Point mutations in a minibinder designed against MraZ

The target was the transcriptional regulator MraZ from Actinomycetota.

Target sequence: MAFRGQYEHSLDGKDRLTVPARFRAALSEGIVLVAGLDPCVELYTPRGYEEFSQRFLADLNRLGKRGRMMYRRFNASAQDEGLDSAGRVRIARHLIEHAELGGPCMVVGVADHLEVWNPTRWAEHYAELDQQAERMAEELAAGPGAAG

Starting binder sequence: SRKDFLIRLIERIAPKDIKYAKSKEQAREIARRLKKVLRSMGDNPRAKRLERTVDRLEKARLS

Here is the predicted structure of the unmutated complex.
Amino acid sequence: MAFRGQYEHSLDGKDRLTVPARFRAALSEGIVLVAGLDPCVELYTPRGYEEFSQRFLADLNRLGKRGRMMYRRFNASAQDEGLDSAGRVRIARHLIEHAELGGPCMVVGVADHLEVWNPTRWAEHYAELDQQAERMAEELAAGPGAAG
Amino acid sequence: SRKDFLIRLIERIAPKDIKYAKSKEQAREIARRLKKVLRSMGDNPRAKRLERTVDRLEKARLS
Repeated sequence: MAFRGQYEHSLDGKDRLTVPARFRAALSEGIVLVAGLDPCVELYTPRGYEEFSQRFLADLNRLGKRGRMMYRRFNASAQDEGLDSAGRVRIARHLIEHAELGGPCMVVGVADHLEVWNPTRWAEHYAELDQQAERMAEELAAGPGAAG
Repeated sequence: SRKDFLIRLIERIAPKDIKYAKSKEQAREIARRLKKVLRSMGDNPRAKRLERTVDRLEKARLS
């Protein structure tokens, strides 16, 4: 299942995020939470995180300092969780602090994972994406066709 | 239409984000970021009205 859309949700007093109902079946076998490179919490299915790790993290040169730092960055921050009977997931304090989550949250589907954002940081990021969309499209188009 | 989406998003989140900020410093930073986004929309009348609303929400929270 591809995760799509933007959904306003919140953390409750026990640091539990209500997951949008449409995604609960996909997450029913577990959730891997990690600190994103942006100020967000990324939520993966266990299979999705394995695929992310194989595709993205396995290509890092772990004999180099940057590769070791990135590998640790994702895996040491990772939290394995499950949905409770009400469709909520607990988010660890270090992830809440990383994403600056205070109560209101924005849950964003990004194909192979969900992202949980502070809503103000999401509004800022979304505006930046829109402003830079043409430049990013040109960079992608320039790869195989322009440079050879 | 993307300006409309951002305006509607900020209209929905600003009262909650400012009200539930953990500190006055955080509320000030939230307001600063949202106003910066609204200012980037140029002379949009709805964005300017919302900027004034965010300013009022900030001042009320800081008082």

All structures and outcomes described here were predicted by computation, and none was measured in an experiment.

Round 1 tested D17L in the binder's first helix. With the starting design as the parent and baseline, the mutation lowered predicted affinity. The aspartate had rested against target P119 and formed hydrogen bonds with target T120, including one to its backbone. Leucine, whose side chain cannot form such bonds, lay against target P104 and P119, while binder L9 picked up a contact with target M106. The packing that leucine offered apparently did not repay the loss of the polar contacts, and D17 was retained.

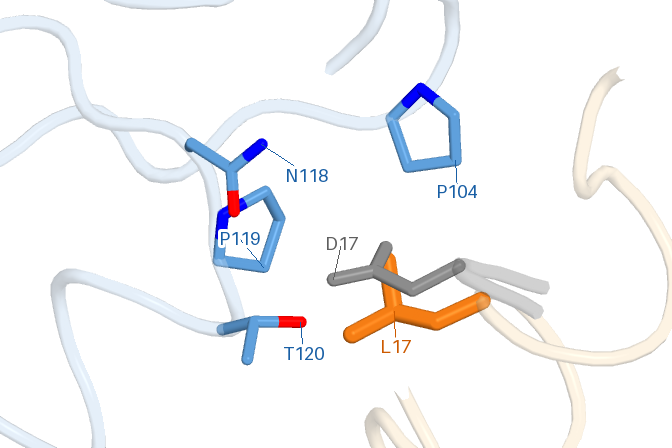
D17L beside target P104, N118, P119 and T120, with the old side chain in gray, the new one in orange and target residues in blue. Only one of the repeated predictions is pictured each time, with dashes for its possible hydrogen bonds; a bond that most other predictions lack is treated as absent in the text.

Round 2 reversed a charge in the second helix with R33E. When this mutation was present, the binder's hold on the target was predicted to loosen greatly. The arginine had lain along target T120, R121 and E124, forming a salt bridge with E124 despite the nearby positive charge of R121. The variant could not be placed reliably on the target, so its contacts were unknown. A plausible reading is that glutamate turned an attraction to E124 into a repulsion, outweighing any benefit near R121. The parent was kept.

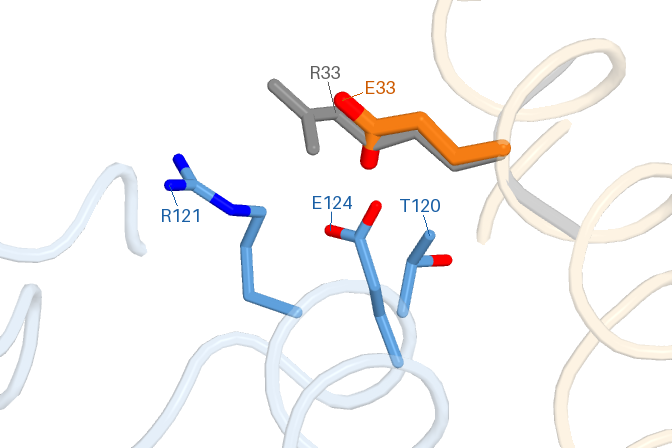
R33E laid onto the parent's pose, with target T120, R121 and E124.

Round 3 brought Y20S to the first helix. Where this mutation was made, the binder's modelled affinity climbed. The tyrosine had only grazed target P104, whereas the much smaller serine settled against it. Removing a bulky ring that contributed little may have let this part of the helix sit more comfortably, although one small contact is a thin explanation. Y20S was carried forward.

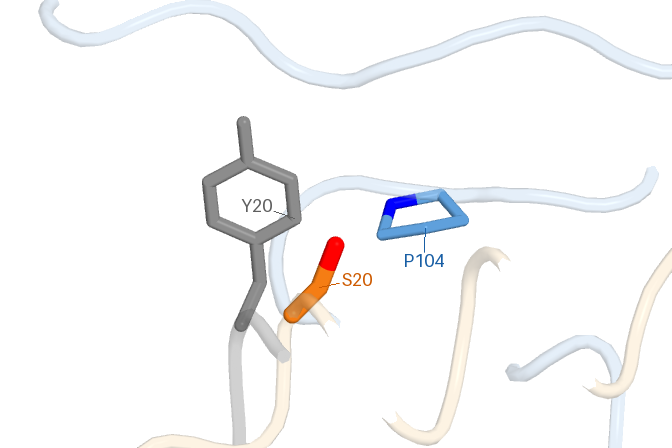
Y20S next to target P104.

In round 4, the R2F variant showed a loss of predicted affinity. Near the start of the first helix, the arginine had touched target D130 and formed a salt bridge with it. Phenylalanine still touched D130 and also reached target Y126, as did binder L6, but it offered no partner for the carboxylate. The charge pair seemed to be worth more than the added nonpolar contact, and R2 stayed.

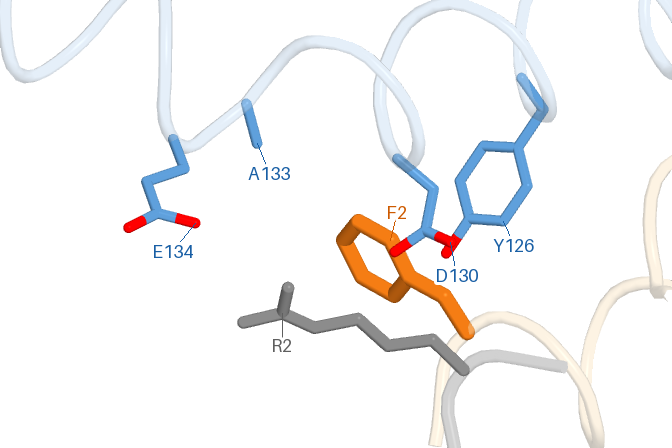
R2F with target Y126, D130, A133 and E134.

Round 5 tested D17F. With the phenylalanine introduced, the computed affinity of the binder for the target fell sharply. No dependable bound arrangement emerged, so there were no new contacts to compare with those of the aspartate at target P119 and T120. The ring could not have supplied the hydrogen bonds to T120, and it may also have been too broad and rigid for the site. The mutation was dropped.

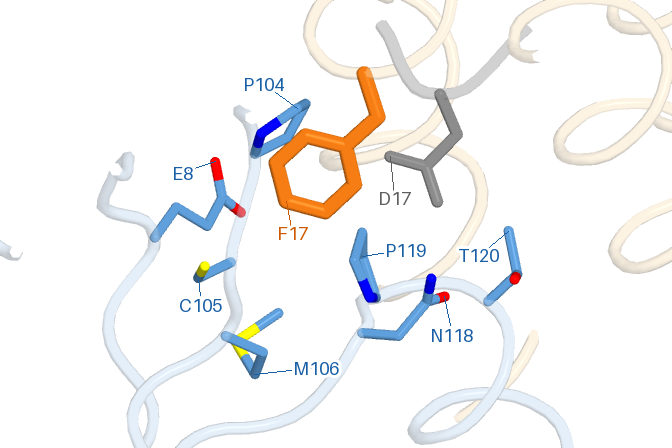
D17F among target residues including P104, M106, N118, P119 and T120.

Round 6 added a hydroxyl group in the first helix through F5Y. Taking the parent as the baseline, this raised predicted affinity. The phenylalanine had been seated against target Q6 and Y126. Tyrosine preserved the contact with Y126 and formed hydrogen bonds to target Q6 and W122, and binder L6 also came to rest on Y126. The likely advantage was that the ring kept its place while its hydroxyl found polar partners already within reach. F5Y joined Y20S in the parent.

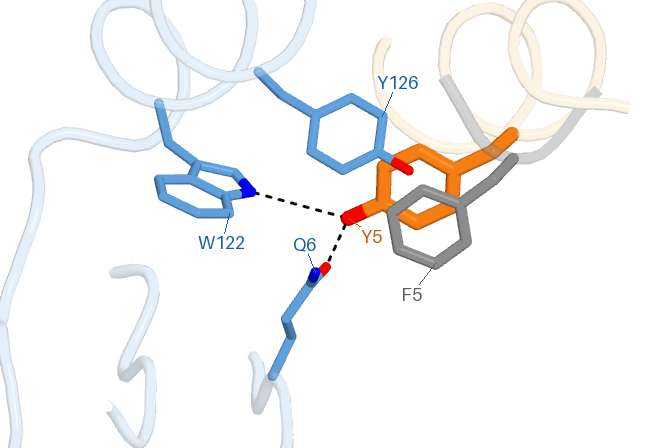
F5Y with target Q6, W122 and Y126.

Round 7 tested D17Y. With this tyrosine present, the binder's modelled hold became much looser. In place of the aspartate's hydrogen bonds to target T120, tyrosine made one to target N118 and spread across P104, N118, P119 and T120. Binder R33 gained a salt bridge to target E100, but binder S20 parted from target P104 and binder I30 from target T120. The new contacts did not account for so poor a result, though the similar outcome with phenylalanine suggested that an aromatic ring fitted badly here. The parent was unchanged.

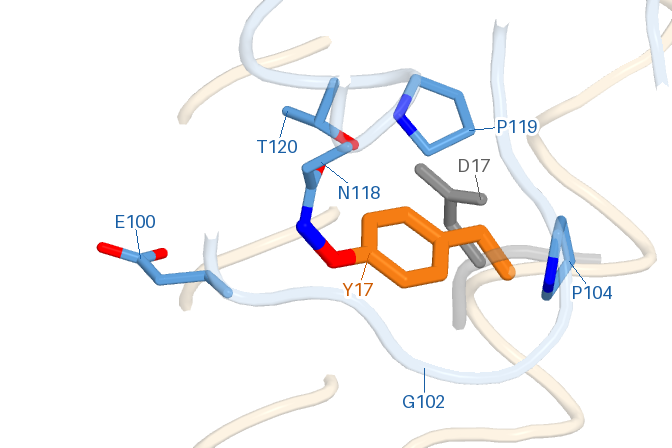
D17Y with target E100, G102, P104, N118, P119 and T120.

Round 8 tried D17M, and where this exchange was made, predicted affinity climbed. Methionine gave up the hydrogen bonds to target T120 and lay against target P104 and P119. Binder S20 lost its contact with P104, and binder I30 its contact with T120. The aspartate's hydrogen bonds were therefore dispensable in the model, perhaps because a slender, flexible, nonpolar chain could adapt to the two proline rings better than a branched or aromatic one. Leucine had touched the same prolines and fared worse, albeit in a parent without Y20S and F5Y, so the contacts alone did not explain the difference. D17M was carried forward with those two mutations.

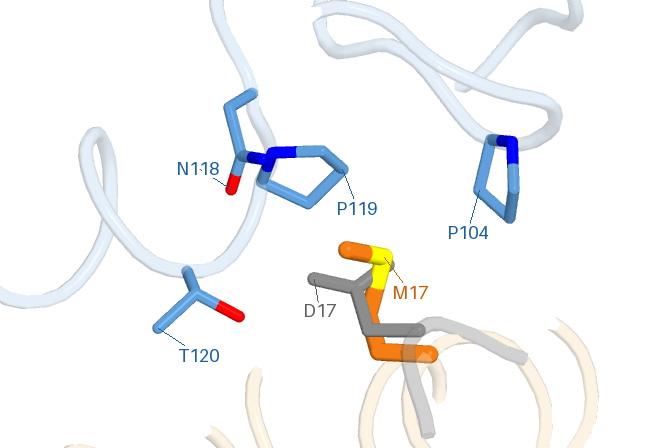
D17M with target P104, N118, P119 and T120.

In round 9, the R12A variant registered a predicted loss of affinity. From the middle of the first helix, the arginine had leaned on target E8, a strand residue, and formed a salt bridge with it. Alanine scarcely reached E8. Since no other contact changed, the loss was most simply attributed to removing the long, positively charged side chain. R12 was retained.

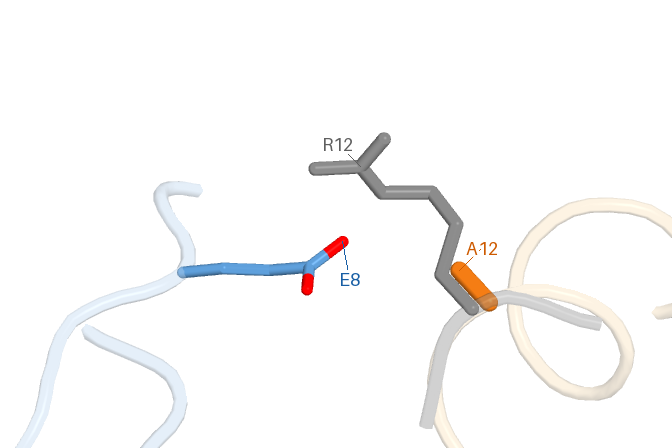
R12A opposite target E8.

Round 10 tested Y5A. Once the alanine was introduced, the binder's computed affinity fell. The tyrosine's hydrogen bonds to target Q6 and W122 disappeared along with its packing against Q6 and Y126, leaving only a faint touch on Y126. Binder S20 regained its contact with target P104, which evidently did not compensate. Read alongside round 6, this suggested that the site favored both a ring to fill the space and a hydroxyl to bond at its far end. Y5 stayed.

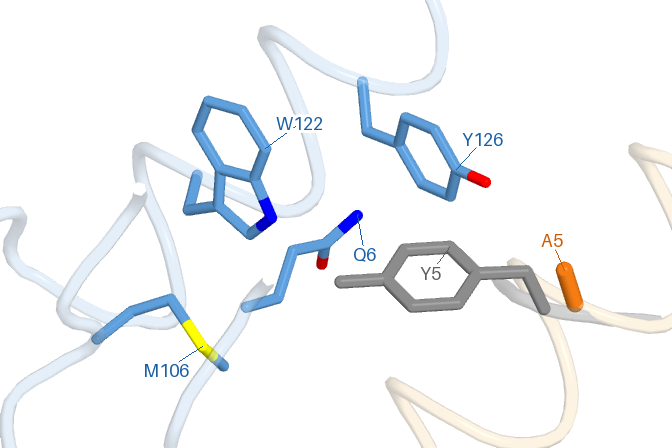
Y5A with target Q6, M106, W122 and Y126.

Round 11 reversed a charge in the first helix with K16E. Relative to the parent, the mutation lowered predicted affinity. The lysine had formed a salt bridge with target E8 and rested on target P104. Glutamate kept the proline contact but lost the bridge, and it brought a negative charge into the neighborhood of E8. Binder R12 and K16, about a helical turn apart, thus both appeared to contribute through the same acidic residue. The lysine was kept.

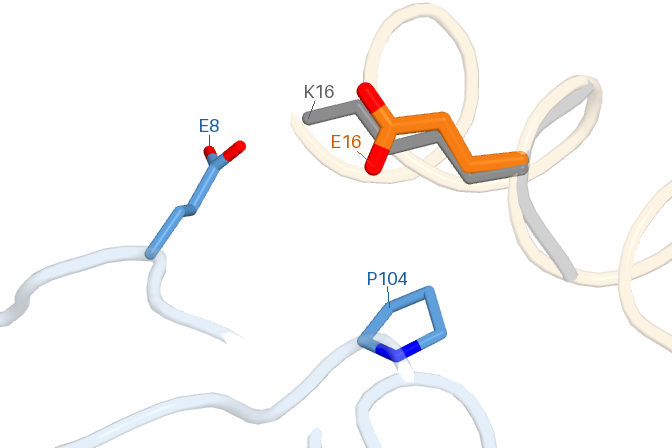
K16E with target E8 and P104.

Round 12 placed S40R in the second helix. With the arginine present, the binder's hold was predicted to stay about the same. The serine, hydrogen bonded to target Q131 in the starting design, only brushed that residue in the current parent. Arginine formed a salt bridge with target E128 instead, and binder S20 again met target P104. The cost of ordering a long side chain and drawing it out of water may have cancelled the new attraction. The mutation was not adopted.

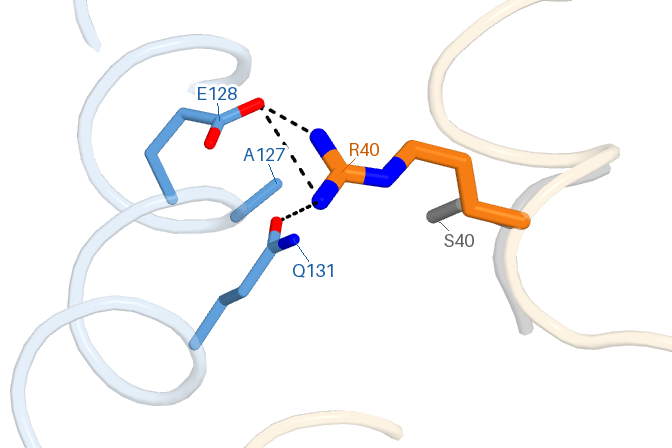
S40R with target A127, E128 and Q131.

Round 13 tested R61A in the third helix. Where this truncation was made, modelled affinity was essentially preserved. Neither the arginine nor the alanine made a lasting contact with the target, as would be expected of a position outside the interface. The parent kept R61.

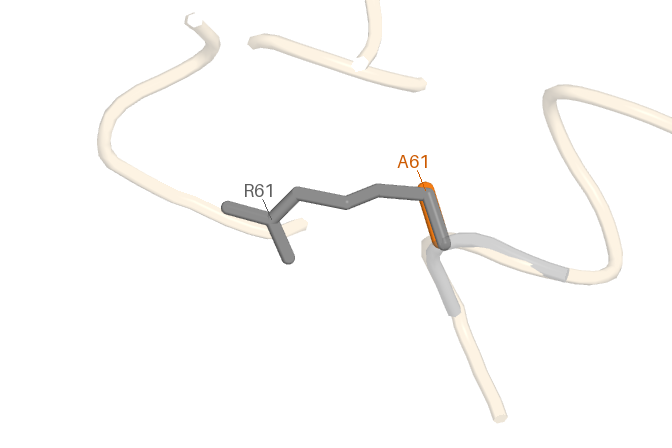
R61A, with no target residue near enough to be drawn.

In round 14, the S63A variant came out roughly level with the parent in predicted affinity. This residue lay in the loop at the binder's C terminus, and neither side chain engaged the target consistently. Binder K16 lost its contact with target P104 in the variant, at no evident cost. The mutation was not carried forward.

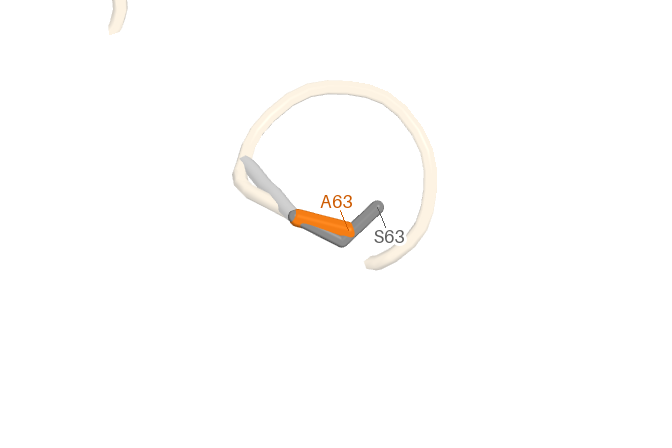
S63A, with no target residue close enough to appear.

Round 15 tested I13Y in the first helix. With the tyrosine introduced, computed affinity fell steeply. Isoleucine had made a compact nonpolar contact with target P119. Tyrosine touched target E8, P104 and M106 as well as P119, but the salt bridge between binder K16 and target E8 was lost. The larger side chain probably crowded the site and disrupted a neighboring interaction that round 11 had suggested was useful. I13 was retained.

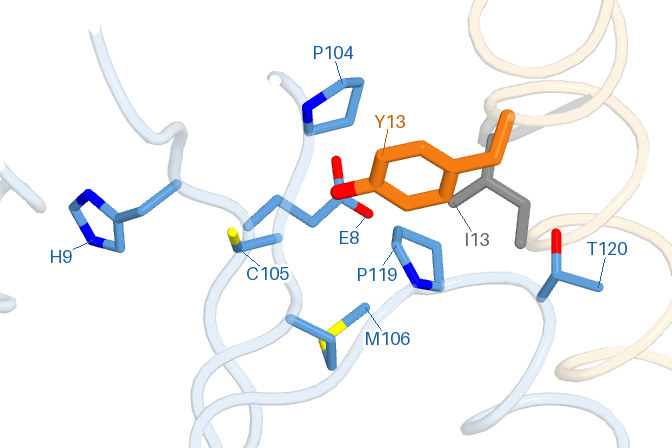
I13Y among target residues including E8, P104, M106 and P119.

Round 16 tested M17R. Against the parent as baseline, the mutation greatly lowered predicted affinity. Methionine had been in close contact with target P104 and P119, whereas arginine merely skimmed target G102, N118 and T120. The salt bridge from binder K16 to target E8 was lost as well. Arginine is also long and flexible, so its charged, strongly hydrated tip was the likely mismatch with the two nonpolar prolines. M17 stayed.

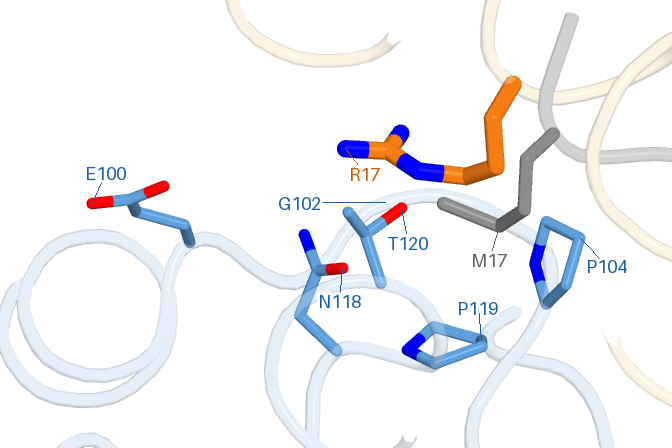
M17R with target E100, G102, P104, N118, P119 and T120.

The best design overall was the one reached in round 8, carrying F5Y, D17M and Y20S. It was predicted to bind far better than the starting design, and its interface was modelled with confidence.

Final binder sequence: SRKDYLIRLIERIAPKMIKSAKSKEQAREIARRLKKVLRSMGDNPRAKRLERTVDRLEKARLS

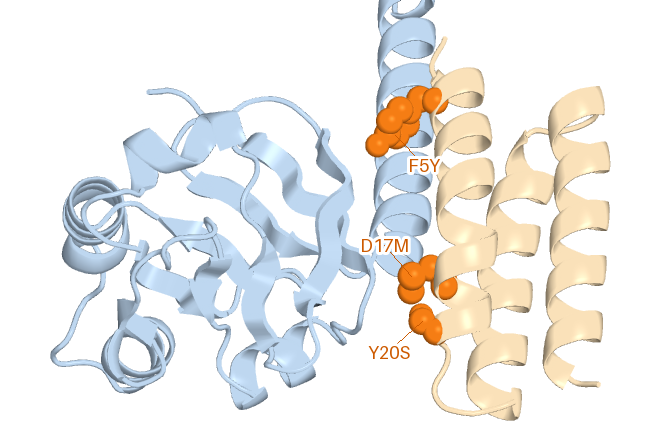
The whole final complex, with the target in pale blue, the binder in pale orange and the side chains changed by F5Y, D17M and Y20S as orange spheres.

Taken together, the predictions favored an interface carried mainly by the binder's first helix and supported by its second, with positive side chains facing the target's acidic residues. Binder R2 paired with target D130, binder R12 and K16 with target E8, and binder R33 with target E124. Each replacement tried at these positions reduced predicted affinity, most severely the charge reversal at 33. Binder position 5 did best with tyrosine, whose ring met target Y126 while its hydroxyl reached Q6 and W122. Binder L6, L9, L34 and V37 added nonpolar packing along the target helix from T120 to A127, although they were never varied.

Around target P104 and P119, the predictions favored side chains of modest bulk on the binder: isoleucine at 13, flexible and nonpolar methionine at 17, and serine over tyrosine at 20. They argued against tyrosine at 13 and against aromatic rings or arginine at 17, and less strongly against leucine at 17. An extra salt bridge from position 40 brought no predicted benefit, nor did alanine at 61 or 63. Above all, the models favored keeping the existing charge pairs intact over gaining broader contact at their expense.